Target, a bacterial BrnT family toxin: MEIEWDEIKRFANLRKHGYDLAEAGMVFETPYLIDLDLRRDYGEDRWIVLGYLKGDLIVLVYTDRGEKARIISLRKATLKERRIYEKRITYRL
Starting binder, a nanobody (VHH): QVQLQESGGGLVQPGGSLRLSCAASGRISPGFQMSWFRQAPGKEREFVATAGPSGSGTFYADSVQGRFTVSRDNAKNTVYLQMNSLKPEDTAVYYCAIGRPSIYGPPEFYWGQGTQVTVSS

Computed backbone of the complex, before any changes:
Amino acid sequence: MEIEWDEIKRFANLRKHGYDLAEAGMVFETPYLIDLDLRRDYGEDRWIVLGYLKGDLIVLVYTDRGEKARIISLRKATLKERRIYEKRITYRL
Amino acid sequence: QVQLQESGGGLVQPGGSLRLSCAASGRISPGFQMSWFRQAPGKEREFVATAGPSGSGTFYADSVQGRFTVSRDNAKNTVYLQMNSLKPEDTAVYYCAIGRPSIYGPPEFYWGQGTQVTVSS
Repeated sequence: MEIEWDEIKRFANLRKHGYDLAEAGMVFETPYLIDLDLRRDYGEDRWIVLGYLKGDLIVLVYTDRGEKARIISLRKATLKERRIYEKRITYRL
Repeated sequence: QVQLQESGGGLVQPGGSLRLSCAASGRISPGFQMSWFRQAPGKEREFVATAGPSGSGTFYADSVQGRFTVSRDNAKNTVYLQMNSLKPEDTAVYYCAIGRPSIYGPPEFYWGQGTQVTVSS
């Protein structure tokens, strides 16, 4: 998957969360969970992803831009989100 | 739409090996995971193994860890399950599935028709 990002948002995400949006592509290489992000009306479809980056379970938000995924944010998963991942990645519901 | 075809099933003695293949026809989204499930007679379908979209990162059910290896060839849209040290308890119909597990809603998968694996003396 090809990715893109806004450089201003990249620096903001590094400052706020300690993760670099430019590295988000790694999240898509290992098993992950995904849904449409319905928490708000963003005026565009946004996807929320729960997956791994360099050994950390993280939450990634992106939007589709044709052939690329535009990375919006990247943060560490909460304990609740980790429990969701562990249950659902093996389809044990 | 995506069509899935499993192959490689059969009858094998305990301790033996089989390699299952599942070829997908049609367009597969880059983010889709490819997985194996199985269903023994009278039991619910259970998870066996999954390979991440790049073929990196794998998860296994505890009952097959160390004996089974999942791999995938994205150029061929094919997932493999190498089954070693087979036991009678591994007897089941093995299903290929492709899709994306959901955080909140029900998982969305395309399912194959299944291939029978029988482990018996």

The target offered a mixed surface. Its strand residues Leu33, Ile34, Ile48 and Leu50 formed a nonpolar patch, with the charged Asp35 and Arg88 close by. Loop residues Thr30 to Tyr32 lay on one side and Thr90 to Leu93 on another. In the starting design, the binder's third loop (CDR3) covered the patch, while CDR1 and CDR2 mostly met the Thr30 to Tyr32 side. Binder residues are numbered sequentially along the chain.

All structures here, and all rises, falls and ties in affinity, are computed estimates, not measurements. Each step altered the template, meaning the best design so far.

## Step 1: G52P and G105P

Both changes put proline in place of glycine. In CDR2, the binder's Gly52 only grazed the target's Glu29, Thr30 and Pro31. In CDR3, Gly105 made a backbone hydrogen bond to the target's Arg88.

Predicted affinity fell sharply, and the template stayed as it was. The model gave no reliable placement for the variant, so its new contacts are unknown. Proline restricts the backbone, which may have suited position 105 poorly.

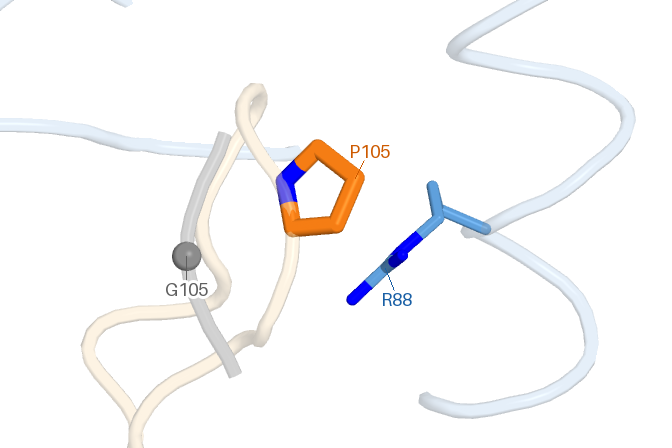
Close-up of G105P near the target's Arg88, with the old side chain in gray, the new one in orange and the target in blue. Each close-up shows one of several predicted models, with close polar atoms joined by dashes; the discussion ignores those that don't recur across predictions.

## Step 2: Q33F and F109L

In CDR1, the binder's Gln33 packed on the target's Pro31, and its side chain hydrogen-bonded to the backbone of Tyr32. In CDR3, Phe109 packed on the target's Tyr91.

The result was a large fall in predicted affinity, so neither change was kept. Again the pose was too uncertain to read. Leucine has no aromatic ring to set against Tyr91, which may have contributed, but the two effects cannot be separated.

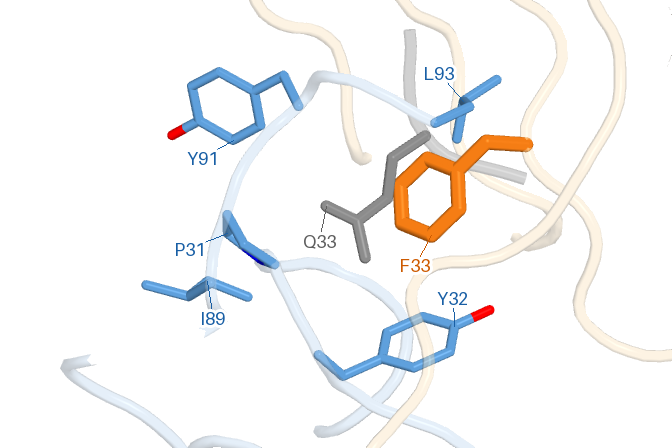
Close-up of Q33F with the target's Pro31, Tyr32, Ile89, Tyr91 and Leu93.

## Step 3: G31R, G57L and I103V

The binder's Gly31, in CDR1, made a backbone hydrogen bond to the target's Tyr32. Gly57, in CDR2, lightly brushed Thr30 and Pro31. Ile103, in CDR3, packed among the target's Leu33, Ile34, Ile48 and Leu50, and its backbone bonded to Asp35 and Arg88.

Predicted affinity fell, and the template was unchanged. No dependable pose emerged. Valine is smaller than isoleucine and may have filled the nonpolar patch less well, though either glycine change could also have done harm.

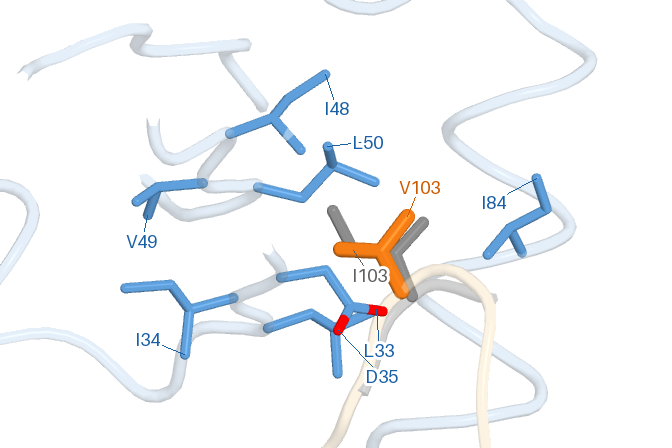
Close-up of I103V with the target's Leu33, Ile34, Asp35, Ile48, Val49, Leu50 and Ile84.

## Step 4: S54N and S102F

In CDR2, the binder's Ser54 packed on the target's Glu29 and hydrogen-bonded to its backbone. In CDR3, Ser102 used its side chain to bond to Asp35 and its backbone to bond to Arg88.

This pair brought a steep drop in predicted affinity and was dropped. The variant's contacts could not be modelled with confidence. Phenylalanine cannot hydrogen-bond to Asp35 through its side chain, a likely but unproven part of the loss.

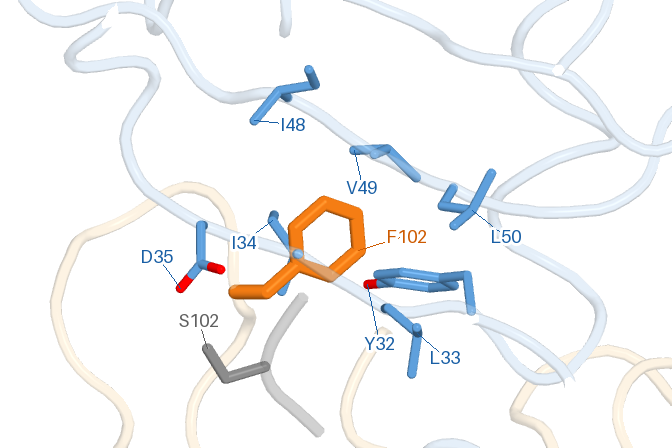
Close-up of S102F, laid onto the earlier design's pose, with the target's Tyr32, Leu33, Ile34, Asp35, Ile48, Val49 and Leu50.

## Step 5: G52K and S102T

Two positions returned with new residues. The binder's Gly52 still only skimmed Glu29, Thr30 and Pro31 of the target, and Ser102 still bonded to Asp35 and Arg88.

Predicted affinity fell once more, though less steeply than in the step before, and the template held. With no trustworthy pose, the cause stays open. Threonine keeps serine's hydroxyl, so any harm at 102 may have come from its added bulk.

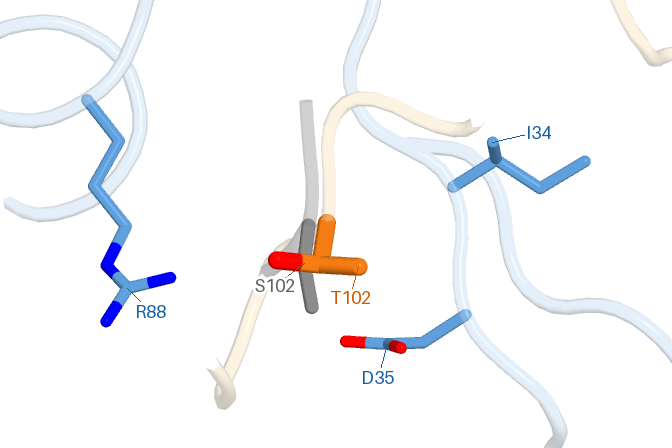
Close-up of S102T with the target's Ile34, Asp35 and Arg88.

## Step 6: R100Y and P101R

These neighbors sat in CDR3. The binder's Arg100 packed on the target's Ile34. Pro101 packed on Leu33 and Tyr91 and shared a backbone-to-backbone hydrogen bond with Ile34.

Predicted affinity rose, and both changes joined the template. Tyr100 packed on Ile34 and Trp47. Arg101 kept the backbone bond, packed on Thr90 and Tyr91, and hydrogen-bonded to their backbones through its side chain. The pose also shifted: the binder's Arg27 gained a salt bridge with Asp64, while Phe37 lost its packing on Tyr91. An aromatic ring beside Trp47 plausibly helped, but the pair shares the credit.

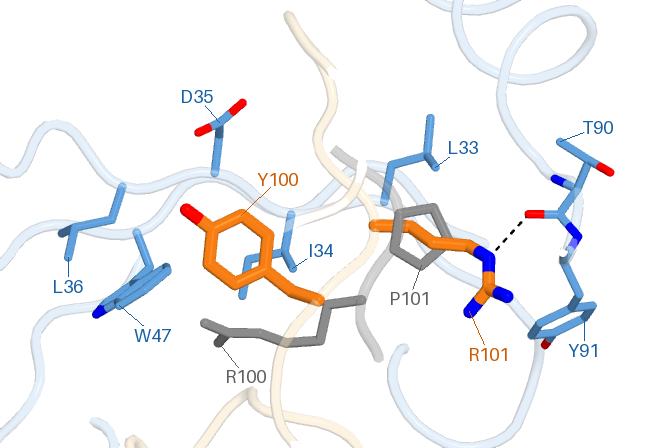
Close-up of R100Y and P101R with the target's Leu33, Ile34, Asp35, Leu36, Trp47, Thr90 and Tyr91.

## Step 7: S29Y and Y104R

In CDR1, the binder's Ser29 lay at the margin of the target's Trp47 and Asp64. In CDR3, Tyr104 packed on Asp35 and made a backbone hydrogen bond to it.

Predicted affinity was essentially level, so the template was retained. Tyr29 packed on Trp47. Arg104 kept the old contacts and added a salt bridge with Asp35 and a side-chain bond to the backbone of Leu36. Meanwhile, Arg27 lost its contacts with Gly66, and Ile103 lost a backbone bond with Ile34. These losses may have offset the gains.

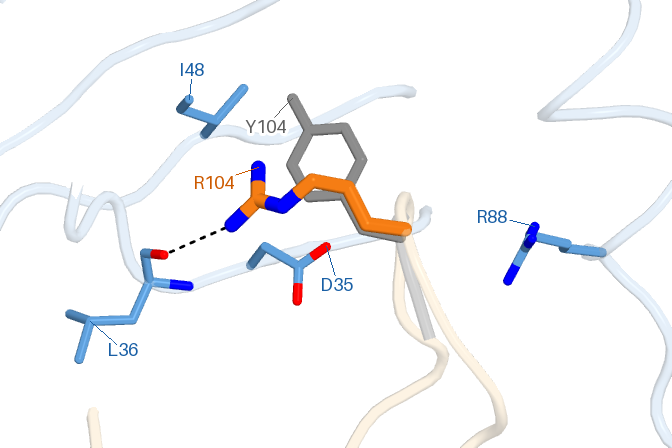
Close-up of Y104R with the target's Asp35, Leu36, Ile48 and Arg88.

## Step 8: S29R, R101T and Y104F

The binder's Ser29 and Tyr104 were as just described. Arg101 packed on the target's Thr90 and Tyr91, bonded to their backbones, and shared a backbone bond with Ile34.

The trio lowered predicted affinity and was set aside. Arg29 formed a salt bridge with Asp64, and Phe104 reproduced tyrosine's contacts. Thr101 kept the Ile34 bond and packed on Leu33, but no longer reached Thr90 or Tyr91. Threonine's shorter side chain probably explains that lost reach, and perhaps some of the fall.

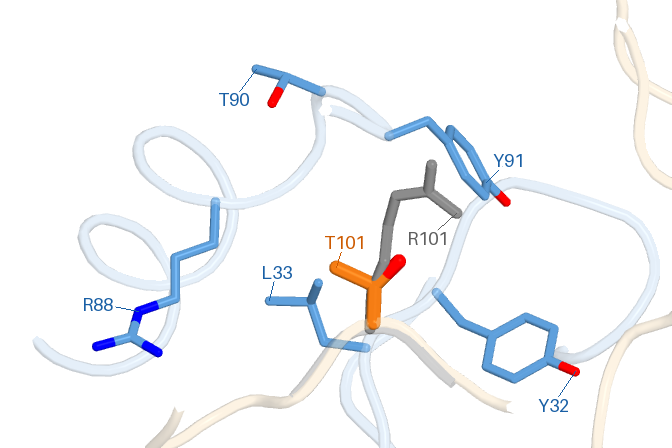
Close-up of R101T with the target's Tyr32, Leu33, Arg88, Thr90 and Tyr91.

## Step 9: S56G and R101P

In CDR2, the binder's Ser56 hydrogen-bonded to the target's Glu29. Arg101 still held Thr90, Tyr91 and Ile34. The second change restored the starting residue at 101.

Predicted affinity dropped steeply, and the template survived intact. The variant's pose was not reliable. Neither glycine nor proline has a side chain that can hydrogen-bond, so the loss of polar contacts at both sites is a reasonable suspect.

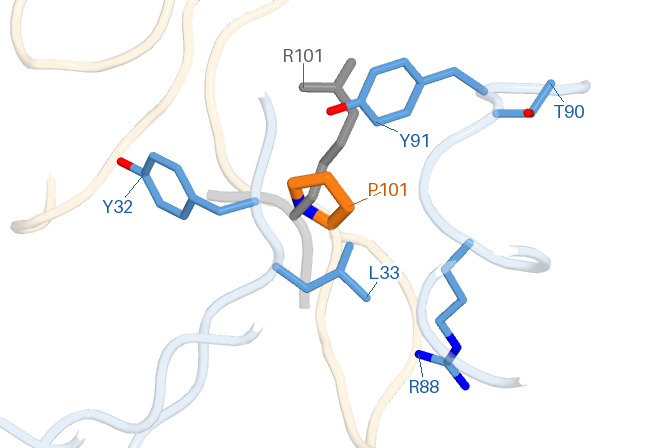
Close-up of R101P with the target's Tyr32, Leu33, Arg88, Thr90 and Tyr91.

## Step 10: R27N and Y104F

In CDR1, the binder's Arg27 formed a salt bridge with the target's Asp64, packed on Gly66 and bonded to its backbone. Tyr104 packed on Asp35 and bonded to it through the backbone.

A fall in predicted affinity followed, and the template did not change. Asn27 made no lasting contact, while Phe104 kept both of tyrosine's. Ser56 also lost its bond to Glu29. Asparagine carries no charge to pair with Asp64, which may account for part of the decline.

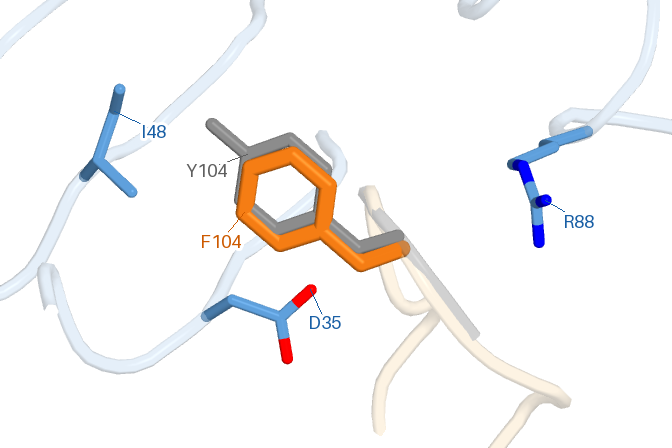
Close-up of Y104F with the target's Asp35, Ile48 and Arg88.

## Step 11: G52L and Y104H

In the template's shifted pose, the binder's Gly52 no longer had a stable contact. Tyr104 kept its packing on Asp35 and its backbone bond there.

Predicted affinity climbed by a large margin, and both changes were carried forward. Leu52 packed on the target's Phe28, Thr30 and Tyr32. His104 kept the backbone bond to Asp35 but not the packing. Ser29 gained hydrogen bonds to Trp47 and Tyr62. Leucine's nonpolar side chain likely helped where glycine had offered none, though histidine's share is unknown.

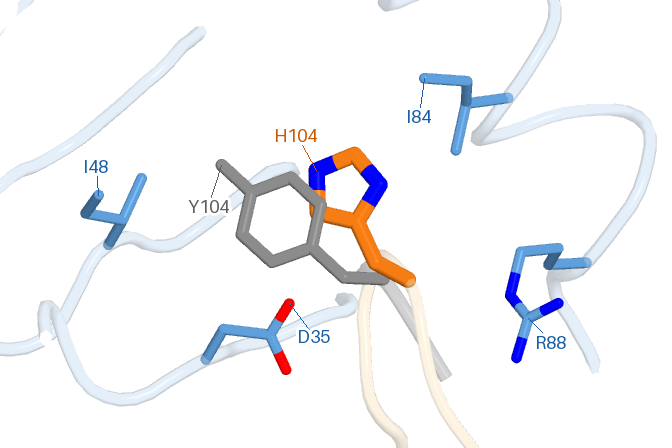
Close-up of Y104H with the target's Asp35, Ile48, Ile84 and Arg88.

## Step 12: S102R and G105R

The binder's Ser102 bonded to Asp35 through its side chain and to Arg88 through its backbone. Gly105 also made a backbone bond to Arg88.

Predicted affinity fell heavily, and the template was kept. Arg102 formed a salt bridge with Asp35 but lost the backbone bond to Arg88; Arg105 kept its own. Ser29 lost its bonds to Trp47, Tyr62 and Asp64. Two added positive charges near the target's Arg88 may have been unfavorable.

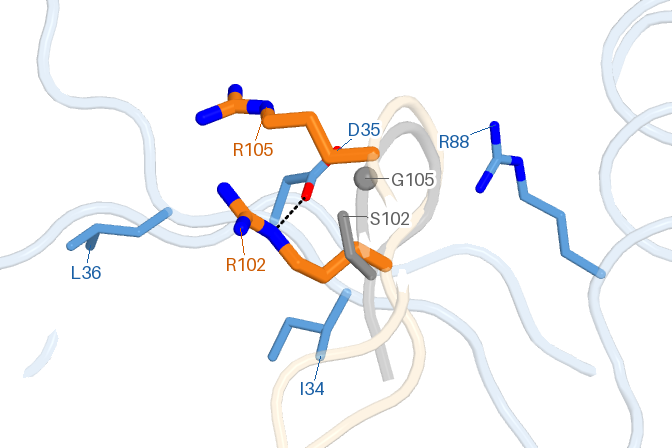
Close-up of S102R and G105R with the target's Ile34, Asp35, Leu36 and Arg88.

## Step 13: L52Y and P53Y

The binder's Leu52 packed on Phe28, Thr30 and Tyr32. Its neighbor Pro53 packed on the target's Met1, Phe28 and Tyr32 and shared a backbone bond with Met1.

The outcome was a severe fall in predicted affinity, and neither tyrosine was adopted. Tyr52 kept leucine's contacts and added Pro31. Tyr53 instead packed on Glu2 and bonded to the backbone of Glu67, giving up all of proline's contacts. Its bulk may have been too great for that spot.

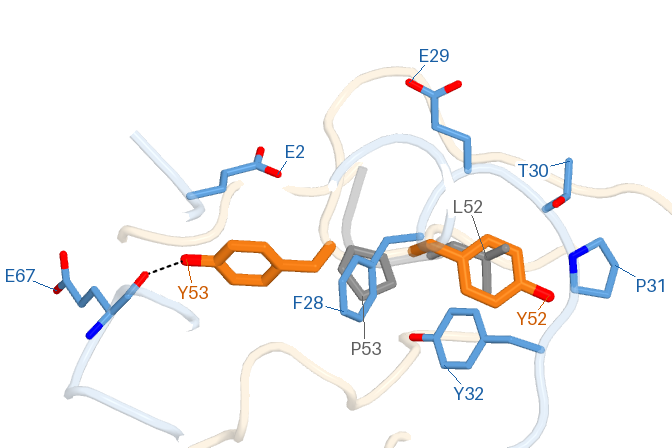
Close-up of L52Y and P53Y with the target's Glu2, Phe28, Glu29, Thr30, Pro31, Tyr32 and Glu67.

## Step 14: R27D and H104G

By now the binder's Arg27 only skirted the target's Gly66. His104 made its backbone bond to Asp35.

Predicted affinity went down, leaving the template in place. Asp27 found no stable contact, and Gly104 kept the backbone bond. Ser102 lost its backbone bond to Arg88. A negative charge at 27 may have been unwelcome near the target's acidic Asp64, but the contacts do not prove it.

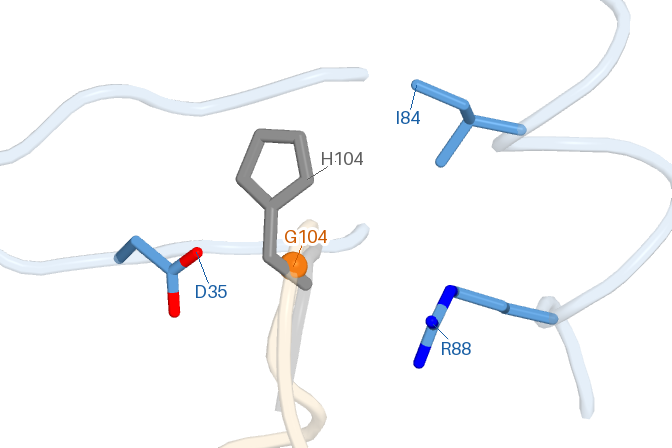
Close-up of H104G with the target's Asp35, Ile84 and Arg88.

## Step 15: Y100D, I103S and F109H

The binder's Tyr100 packed on Ile34 and Trp47. Ile103 packed on Leu33, Ile34, Asp35, Ile48 and Leu50, with backbone bonds to Asp35 and Arg88. Phe109 no longer had a stable contact.

Predicted affinity plunged, and all three changes were rejected. Asp100 had only marginal contacts. Ser103 kept the backbone bonds but lost the packing, and His109 touched nothing consistently. Small or charged polar side chains probably suited this nonpolar patch badly.

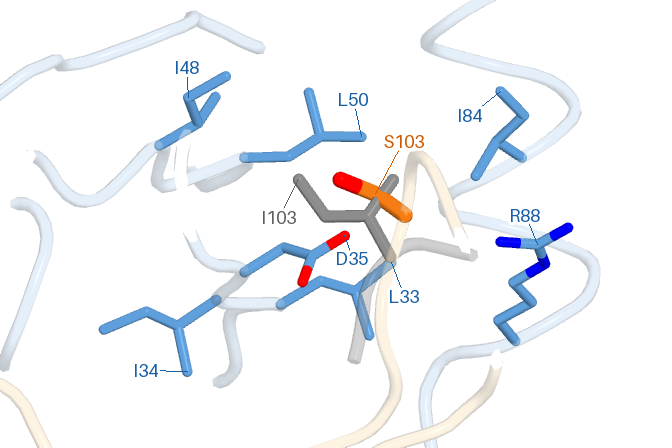
Close-up of I103S with the target's Leu33, Ile34, Asp35, Ile48, Leu50, Ile84 and Arg88.

## Step 16: P30I, Q33L and P53A

In CDR1, the binder's Pro30 packed on Asp64, Glu67, Lys68 and Ala69, while Gln33 merely grazed Tyr32. In CDR2, Pro53 packed on Met1, Phe28 and Tyr32 and bonded to Met1 through the backbone.

Predicted affinity rose, and all three changes entered the template. Ile30 packed on Met1, Lys68 and Ala69, with a backbone bond to Asp64. Leu33 packed on Tyr32. Ala53 kept Met1 and Phe28 and made a backbone bond to Tyr32. Added nonpolar contact at 30 and 33 may have helped, but no single change can be credited.

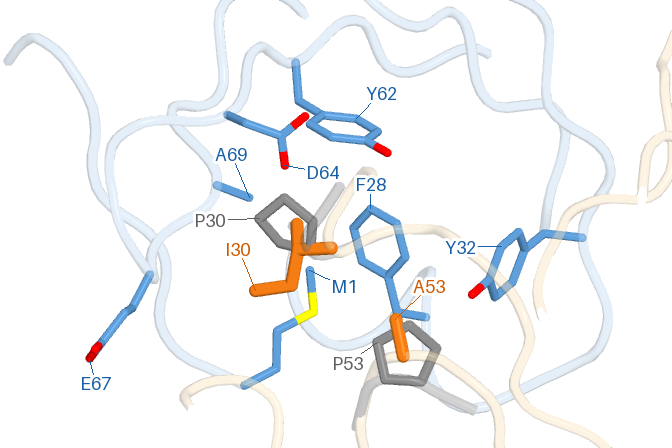
Close-up of P30I and P53A with the target's Met1, Phe28, Tyr32, Tyr62, Asp64, Glu67 and Ala69.

## What this target favors

The last template was the best design overall, with predicted affinity far above the start: QVQLQESGGGLVQPGGSLRLSCAASGRISIGFLMSWFRQAPGKEREFVATALASGSGTFYADSVQGRFTVSRDNAKNTVYLQMNSLKPEDTAVYYCAIGYRSIHGPPEFYWGQGTQVTVSS

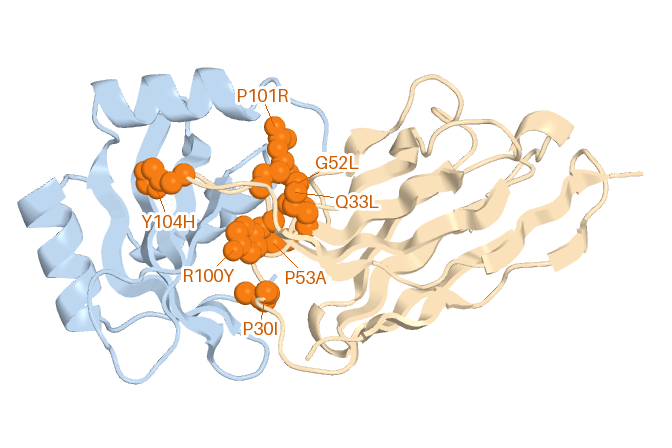
The whole final complex, with the target in pale blue, the binder in pale orange and the side chains that differ from the start as orange spheres.

The predictions favor a nonpolar CDR3 core. Position 103 wants isoleucine against Leu33, Ile34, Ile48 and Leu50; variants with valine or serine there fell. Position 100 suits tyrosine beside Ile34 and Trp47, and the variant with aspartate fell.

Around that core, polar contacts matter. Serine at 102 answers Asp35, and every variant with phenylalanine, threonine or arginine there lost ground. Glycine at 105 keeps a backbone bond to Arg88; proline and arginine appeared only in failing pairs. Arginine at 101 was favored over threonine or proline in the later pose. Position 104 is more tolerant: its backbone bond to Asp35 survived every modelled change, and histidine came with a large rise.

On the other loops, the predictions favor leucine at 52, a small residue such as alanine at 53, and nonpolar side chains at 30 and 33. Tyrosine at 53 is best avoided, as are asparagine and aspartate at 27. Most changes were tested together, so these are leads for single-change tests, not settled rules.